The target is a bacterial SnoaL-like domain-containing protein.

Target sequence: MDAVIPVEKQFQAYNNHDLDAFVSCYSTDFMAYRMPNMSPSLQGKEALRTFYQNHRFNNKALRAELISRTLLGNKVFDHEMIYGIYDTPVNSIAVFEVENGLIKTAWFYFE

Starting minibinder sequence: DELREIFGDEVDEKLAKARSYLRNQLRVNEGLDLDPSKFEALDAYYNEDGDIMVEFLSPEGKIYTINYTQSLIP

Predicted starting complex, target first:
Amino acid sequence: MDAVIPVEKQFQAYNNHDLDAFVSCYSTDFMAYRMPNMSPSLQGKEALRTFYQNHRFNNKALRAELISRTLLGNKVFDHEMIYGIYDTPVNSIAVFEVENGLIKTAWFYFE
Amino acid sequence: DELREIFGDEVDEKLAKARSYLRNQLRVNEGLDLDPSKFEALDAYYNEDGDIMVEFLSPEGKIYTINYTQSLIP
């Protein structure tokens, strides 16, 4: 199973602000973490849907730029610059864990 | 004060981030090109979901509130 497939699909959907395509890449029990905080920042596919619908994909300036990508088994490490949330871009690494063709977990690291 | 109690030693840095988020929210949601670097930070508090909210006062006397915790989600 190639872990990059759902990750690349969600990256493209993010930049198209395509809510249904974006959410389709995630498992029902998806968890997001803003590291080092071990309490999830988003819990579940439906929380993901609601958050991006109401607070991100309504923003036409929202865009992510992929700087580099590393694959390690079922994990995909994306170094991204994200535009449109703040005055300056967000520099982050997202680590996606893929199971059964869907993103089950994301860990986010920032400067 | 309440701002320092919630944001700790990094209050100035976190307020700068909150102002930046407010600027973009004003552009996106209201079509307004305002400068929150000139707004007074009034208060920070936890809402019913446990998110950190921040209140700003514009020089014109209008209050703007943003969800700081949500700003942290890419």

All structures and binding outcomes here are computed predictions, not measurements.

Q: Does p.Lys17Gln + p.Gln70Met compromise recognition of the target?

A: Yes, predicted recognition is compromised, so the starting design remains the baseline. Binder Lys17 lies against target Tyr86, near the like charge of target Arg34. Gln17 removes that charge pairing and adds a hydrogen bond to Tyr86. Binder Met70 keeps the contacts with target Phe51 and Arg56 and also reaches His55. Elsewhere, binder Arg23 gains packing against target Asp87, while binder Tyr21 loses its hydrogen bond to Arg56. These mixed changes do not explain the decline.

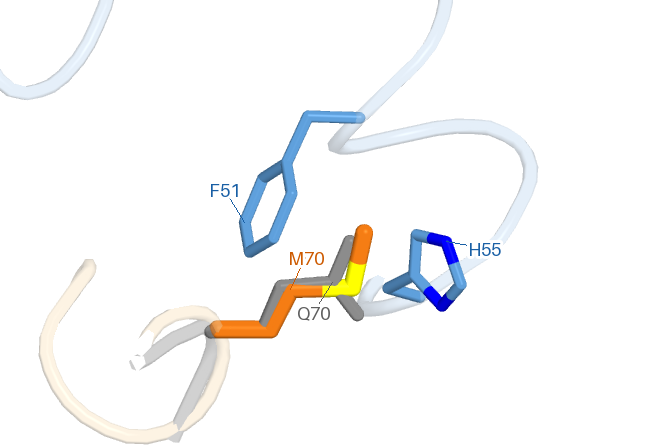
The p.Gln70Met site, with the old side chain in gray, the new one in orange, and target Phe51 and His55 in blue. Dashes in these pictures mark polar contacts in a single prediction; the discussion ignores those that don't recur across predictions.

Q: Does p.Lys17Glu cost us anything in binding to the target?

A: Yes, some predicted binding is lost. A negative charge might seem a better neighbor for target Arg34, but Glu17 forms no salt bridge with it and only grazes target Tyr86. Lysine's long chain resting on that ring is probably worth more than relief from charge repulsion.

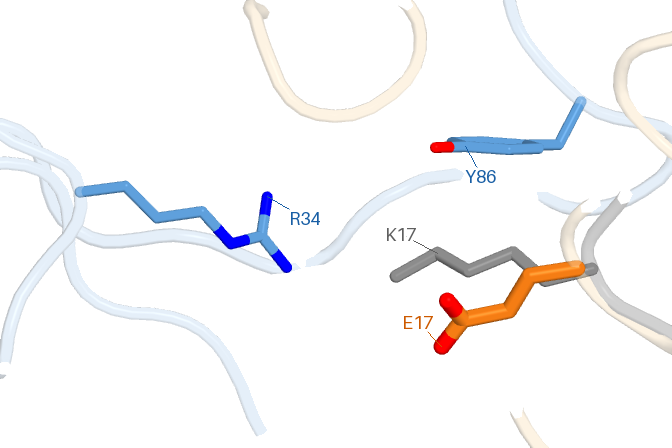
Substitution p.Lys17Glu beside target Arg34 and Tyr86.

Q: With p.Leu72Gly, is binding to the target tightened or loosened?

A: Loosened, by the look of the prediction. Glycine keeps the backbone hydrogen bond to target Arg34 but has no side chain to lay against it. The binder shifts, picking up contacts with target Ser41 and Gly84 while giving up some with Arg56, Tyr86 and Asp87. The leucine may help seat the binder's third helix, which flexible glycine could also destabilize.

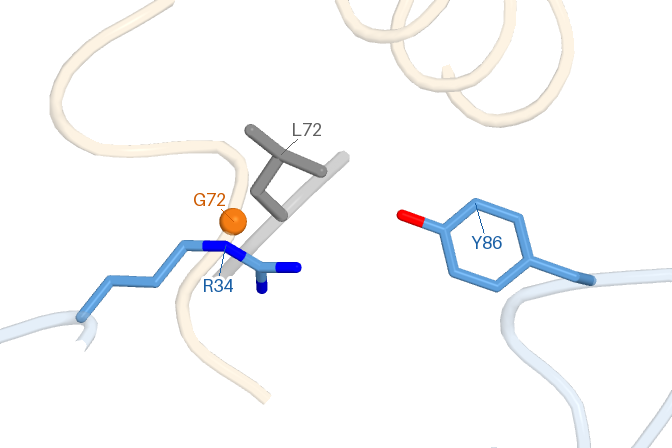
Substitution p.Leu72Gly with target Arg34 and Tyr86.

Q: True or false: relative to the baseline, p.Tyr21Gln + p.Gln70Leu would favor binding to the target.

A: False; it is predicted to disfavor binding strongly. In the baseline, binder Tyr21 covers target Ile85 and Tyr86 and hydrogen-bonds to Arg56, while binder Gln70 rests on target Phe51. The candidate cannot be placed reliably, so its contacts are unknown. Losing the aromatic ring is a plausible cause, though the two substitutions are not separated.

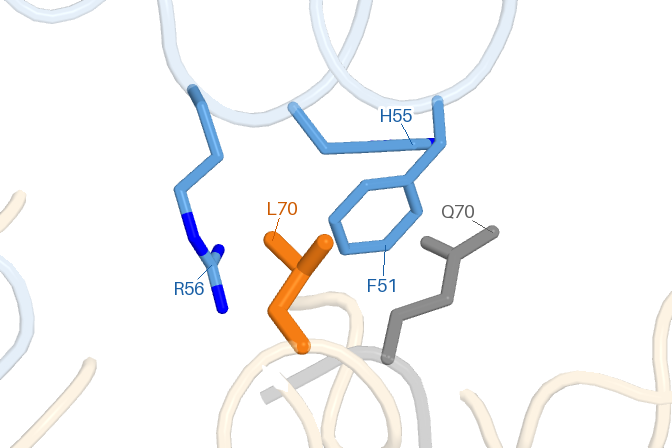
Substitution p.Gln70Leu near target Phe51, His55 and Arg56.

Q: Would swapping the baseline for the p.Ser71Asn + p.Ile73Val candidate improve our hit against the target?

A: No, a large setback is predicted. Binder Ser71 hydrogen-bonds to target Tyr86 through both backbone and side chain, and binder Ile73 sits against target Leu42 and Phe51. No dependable binding arrangement emerges for the candidate. Asparagine may be too large for the serine's place, or valine too short for the hydrophobic patch, conservative as both changes look.

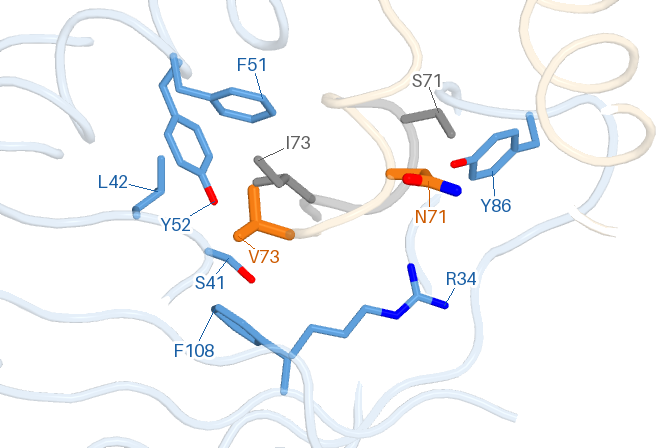
Substitutions p.Ser71Asn + p.Ile73Val among target residues including Leu42, Phe51 and Tyr86.

Q: Compare the p.Asn29Tyr + p.Gln70His candidate with the baseline: which binds the target more tightly?

A: The candidate is predicted to, and it becomes the baseline. Where binder Asn29 hardly reaches target Asn58, Tyr29 lies against it and forms a hydrogen bond. Binder His70 retains the contacts with target Phe51 and Arg56 and adds packing against His55, a setting that plausibly suits a ring. Binder Ser20 and Arg23 also engage target Asp87 more fully, although binder Tyr21 loses its hydrogen bond to Arg56. Either substitution, or both, could supply the gain.

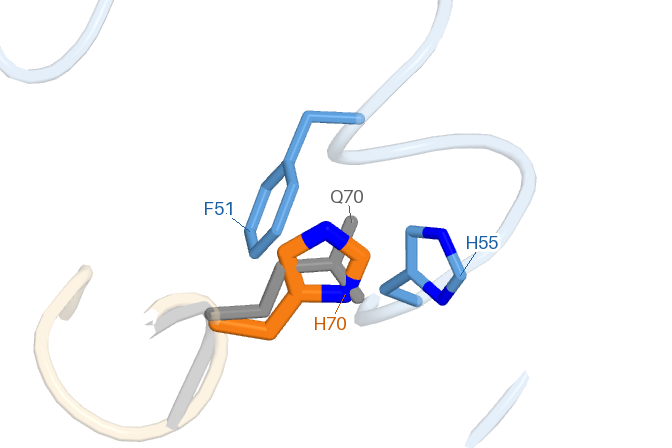
Substitution p.Gln70His beside target Phe51 and His55.

Q: Does p.Tyr21Ile + p.Ser71Tyr compromise recognition of the target?

A: Yes, predicted recognition is badly compromised. Both original binder residues touch target Tyr86, and the candidate has no trustworthy placement. Removing a ring at position 21 could leave a gap, while adding one at position 71 could crowd the site where serine makes its hydrogen bonds.

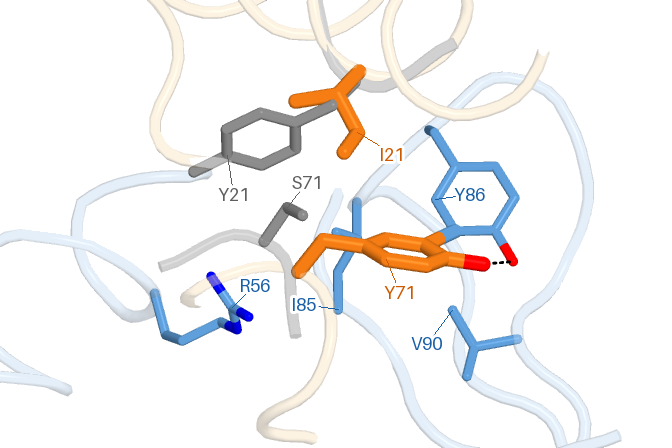
Substitutions p.Tyr21Ile + p.Ser71Tyr with target Arg56, Ile85, Tyr86 and Val90.

Q: Does p.Asn24Val cost us anything in binding to the target?

A: No, it gains predicted binding and joins the baseline. Asn24, in the binder's second helix, hydrogen-bonds to the backbone of target Gly84 and Ile85 and touches Ile85 and Tyr86. Valine gives up those bonds but fits against Ile85, Tyr86 and Asp87 together. A backbone bond between binder Ser20 and Asp87 also goes. A compact nonpolar group seems to suit this target loop, perhaps because it is cheaper to strip of water than an amide.

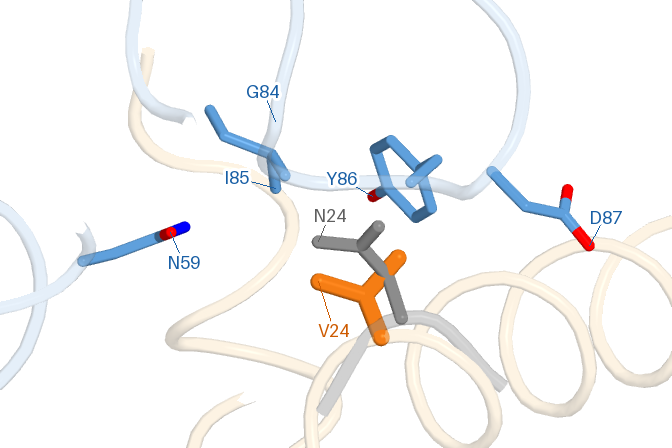
Substitution p.Asn24Val with target Asn59 and the loop from Gly84 to Asp87.

Q: With p.Ser20Trp + p.Val24Trp + p.His70Asp, is binding to the target tightened or loosened?

A: Greatly loosened, according to the prediction. Binder Ser20 and Val24 are small residues set against target Tyr86 and Asp87, where tryptophans may not fit. Asp70 would also replace a ring with a negative charge beside target Phe51. With three substitutions and no reliable model of the complex, the cause stays open.

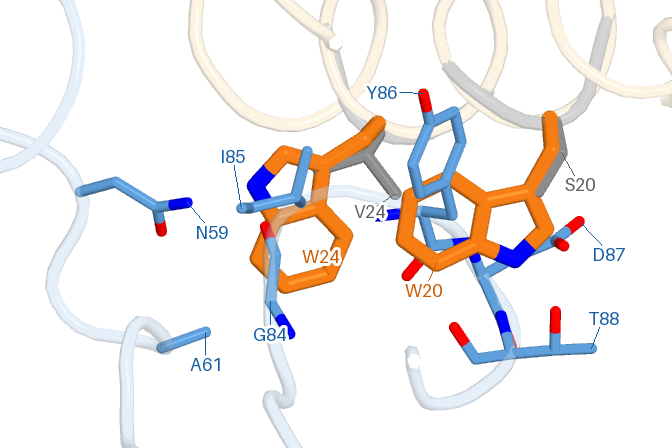
Substitutions p.Ser20Trp + p.Val24Trp laid onto the baseline's pose, near target Asn59, Ala61 and Gly84 to Thr88.

Q: True or false: relative to the baseline, p.Lys17Leu + p.Ser20Lys would favor binding to the target.

A: False; computed binding is much weaker. Both new residues still touch target Tyr86, but binder Ser20's hydrogen bonds to the backbone and side chain of target Asp87 disappear, and Lys20 forms no salt bridge in exchange. A short, well-placed hydroxyl may matter more here than an opposite charge, though Leu17 could share the blame.

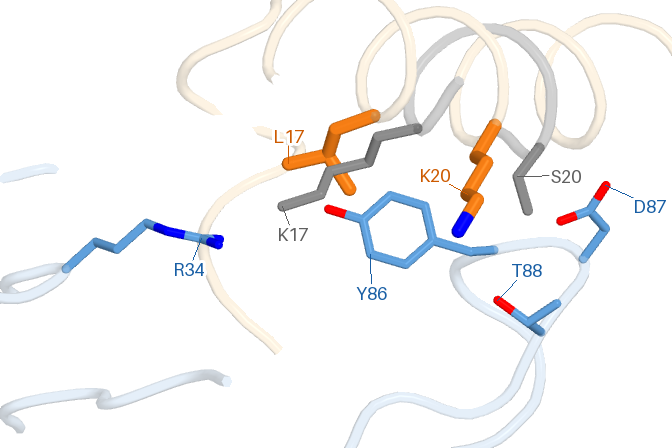
Substitutions p.Lys17Leu + p.Ser20Lys with target Arg34, Tyr86, Asp87 and Thr88.

Q: Would swapping the baseline for the p.Tyr29Leu + p.Ser71Tyr + p.Leu72Trp candidate improve our hit against the target?

A: No, the prediction is a major setback. The replaced binder residues contact target Asn58, Tyr86 and Arg34, respectively, and the new complex is too uncertain to read. Both candidates carrying Tyr71 fare very poorly, which suggests that bulk is unwelcome there, but neither tests it alone.

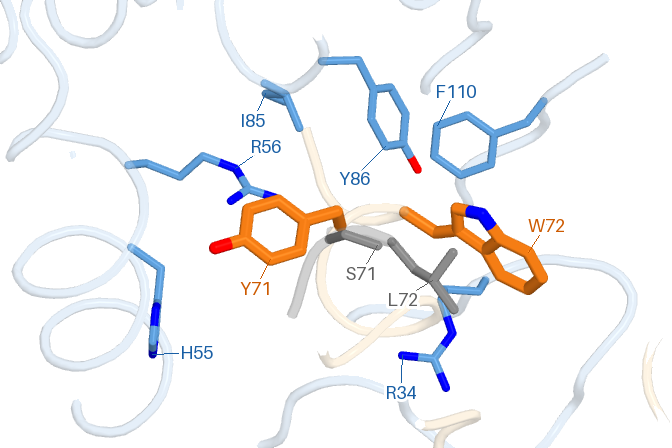
Substitutions p.Ser71Tyr + p.Leu72Trp among target residues including Arg34, Tyr86 and Phe110.

Q: Compare the p.Lys17Arg + p.Val24Leu candidate with the baseline: which binds the target more tightly?

A: The baseline does, as modelled. Binder Arg17 behaves like lysine, touching target Tyr86 near Arg34. Binder Leu24, however, retains only target Ile85, losing valine's contacts with Tyr86 and Asp87. The contacts point toward position 24, where a longer side chain may fit the loop less well.

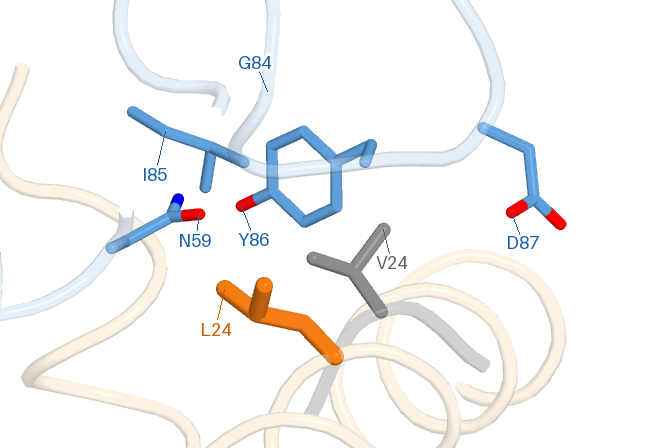
Substitution p.Val24Leu beside target Ile85, Tyr86 and Asp87.

Q: Does p.Glu2Thr + p.Tyr29Asn + p.Asp43Arg compromise recognition of the target?

A: No, predicted recognition improves, and all three substitutions enter the baseline. Binder positions 2, in the first helix, and 43, in the first strand, have no persistent target contact before or after. Restoring Asn29 gives up the hydrogen bond and packing with target Asn58. The contacts do not explain the gain, but Tyr29 appears dispensable in this setting.

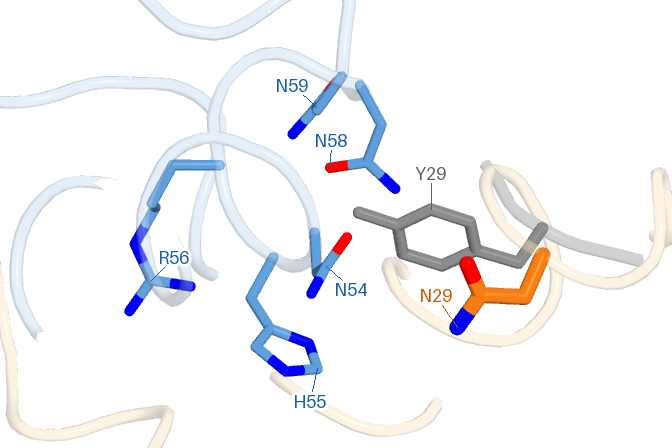
Substitution p.Tyr29Asn near target residues including Arg56, Asn58 and Asn59.

Q: Does p.Pro74Glu cost us anything in binding to the target?

A: Yes, predicted binding drops sharply. The binder's terminal proline rests on target Phe108 and Phe110, with a backbone hydrogen bond to Tyr14. Glutamate keeps these, touches target Ile82 and adds hydrogen bonds to target Tyr52 and Ser92, yet it brings its charge close to target Glu80. Repulsion and the cost of burying a carboxylate among nonpolar groups probably outweigh the added contacts.

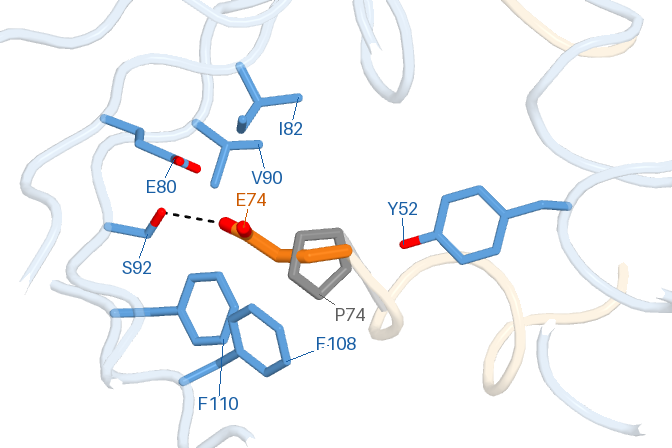
Substitution p.Pro74Glu among target residues including Glu80, Ser92, Phe108 and Phe110.

Q: With p.Val24Met, is binding to the target tightened or loosened?

A: Loosened considerably, in the prediction. Like leucine, methionine holds only target Ile85 among valine's partners. Target Asp87 also loses a hydrogen bond from binder Ser20 and packing from binder Arg23. The longer side chain may nudge the loop away from the helix, so hydrophobicity alone seems insufficient.

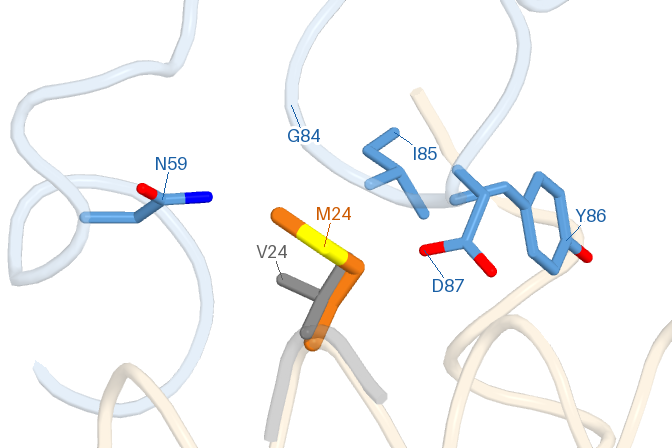
Substitution p.Val24Met beside target Ile85, Tyr86 and Asp87.

Q: True or false: relative to the baseline, p.Val24Asn would favor binding to the target.

A: False; it is expected to disfavor binding. Asparagine hydrogen-bonds to the backbone of target Ile85 and Tyr86, but target Asp87 loses its packing against binder positions 24 and 23 and a hydrogen bond from binder Ser20. This reversal supports the earlier preference for valine, now in a different sequence background.

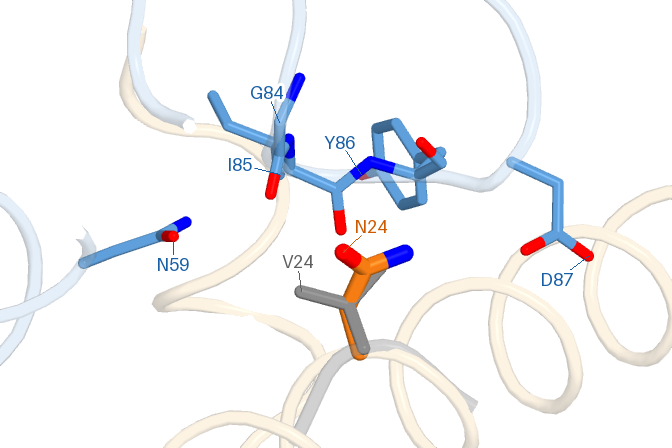
Substitution p.Val24Asn with target Asn59 and Gly84 to Asp87.

Q: Would swapping the baseline for the p.Lys17Arg candidate improve our hit against the target?

A: No, it is predicted to be a lateral change, and the baseline keeps Lys17. Both long, positive side chains lie on target Tyr86 near Arg34. Since arginine alone makes little difference, Leu24 is the likelier cause of the decline with p.Lys17Arg + p.Val24Leu.

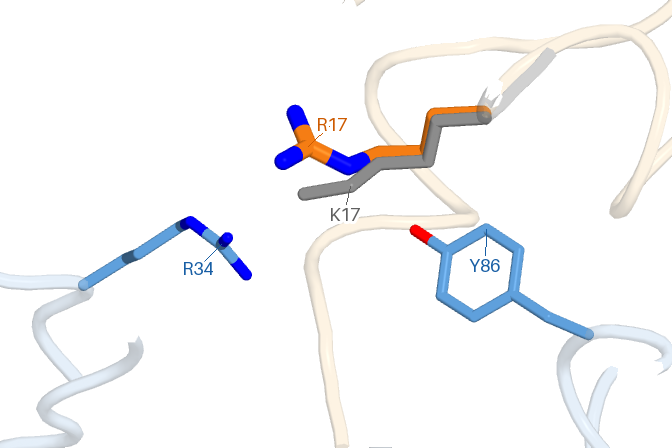
Substitution p.Lys17Arg beside target Arg34 and Tyr86.

Q: Compare the p.Lys17His + p.Arg23Glu + p.Leu72Gln candidate with the baseline: which binds the target more tightly?

A: The baseline does, by a wide predicted margin. Binder Glu23 loses arginine's salt bridge to target Asp87, and binder Gln72 keeps only the backbone bond to target Arg34. The binder moves: its His17 now meets target Phe51 and His55, and its Ser20 leaves target Tyr86 and Asp87. New contacts with target Asn37, Pro40 and Ser41 apparently fail to compensate. The charge reversal is a plausible contributor, though it is not isolated.

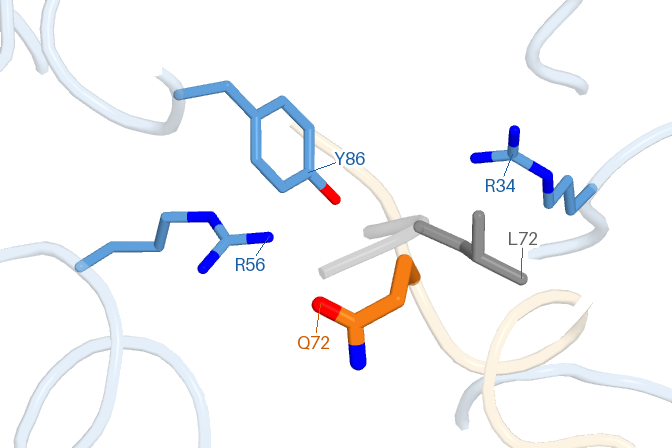
Substitution p.Leu72Gln with target Arg34, Arg56 and Tyr86.

The best design overall carries p.Glu2Thr + p.Asn24Val + p.Asp43Arg + p.Gln70His, and its predicted binding is far better than that of the start.

Final sequence: DTLREIFGDEVDEKLAKARSYLRVQLRVNEGLDLDPSKFEALRAYYNEDGDIMVEFLSPEGKIYTINYTHSLIP

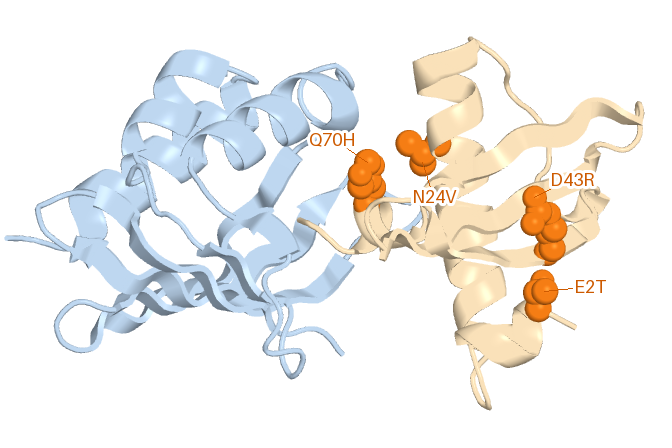
The whole final complex, with the target in pale blue, the binder in pale orange and the side chains that differ from the start as orange spheres.

The predictions favor a binder whose second helix fits closely against the target loop of Ile85, Tyr86 and Asp87. The clearest preference is for compact, nonpolar valine at binder position 24, over asparagine or longer hydrophobic residues. Position 17 accepts lysine or arginine lying on Tyr86. Combined substitutions suggest, less firmly, keeping a small hydrogen-bonding residue at 20, an aromatic ring at 21 and a positive partner for Asp87 at 23.

At the binder's far end, the favored design sets His70 against target Phe51 and His55, small polar Ser71 against target Tyr86, and Leu72 against target Arg34. Nonpolar Ile73 meets target Leu42 and Phe51, and Pro74 meets target Phe108 and Phe110. Of these binder positions, only 72 and 74 are tested singly.

The predictions argue against glutamate at binder positions 17 and 74 and glycine at 72, and more tentatively against a negative charge at 23 or bulk at 20 and 71. Close shape fit and compatible charge appear to count for more with this target than added hydrogen bonds.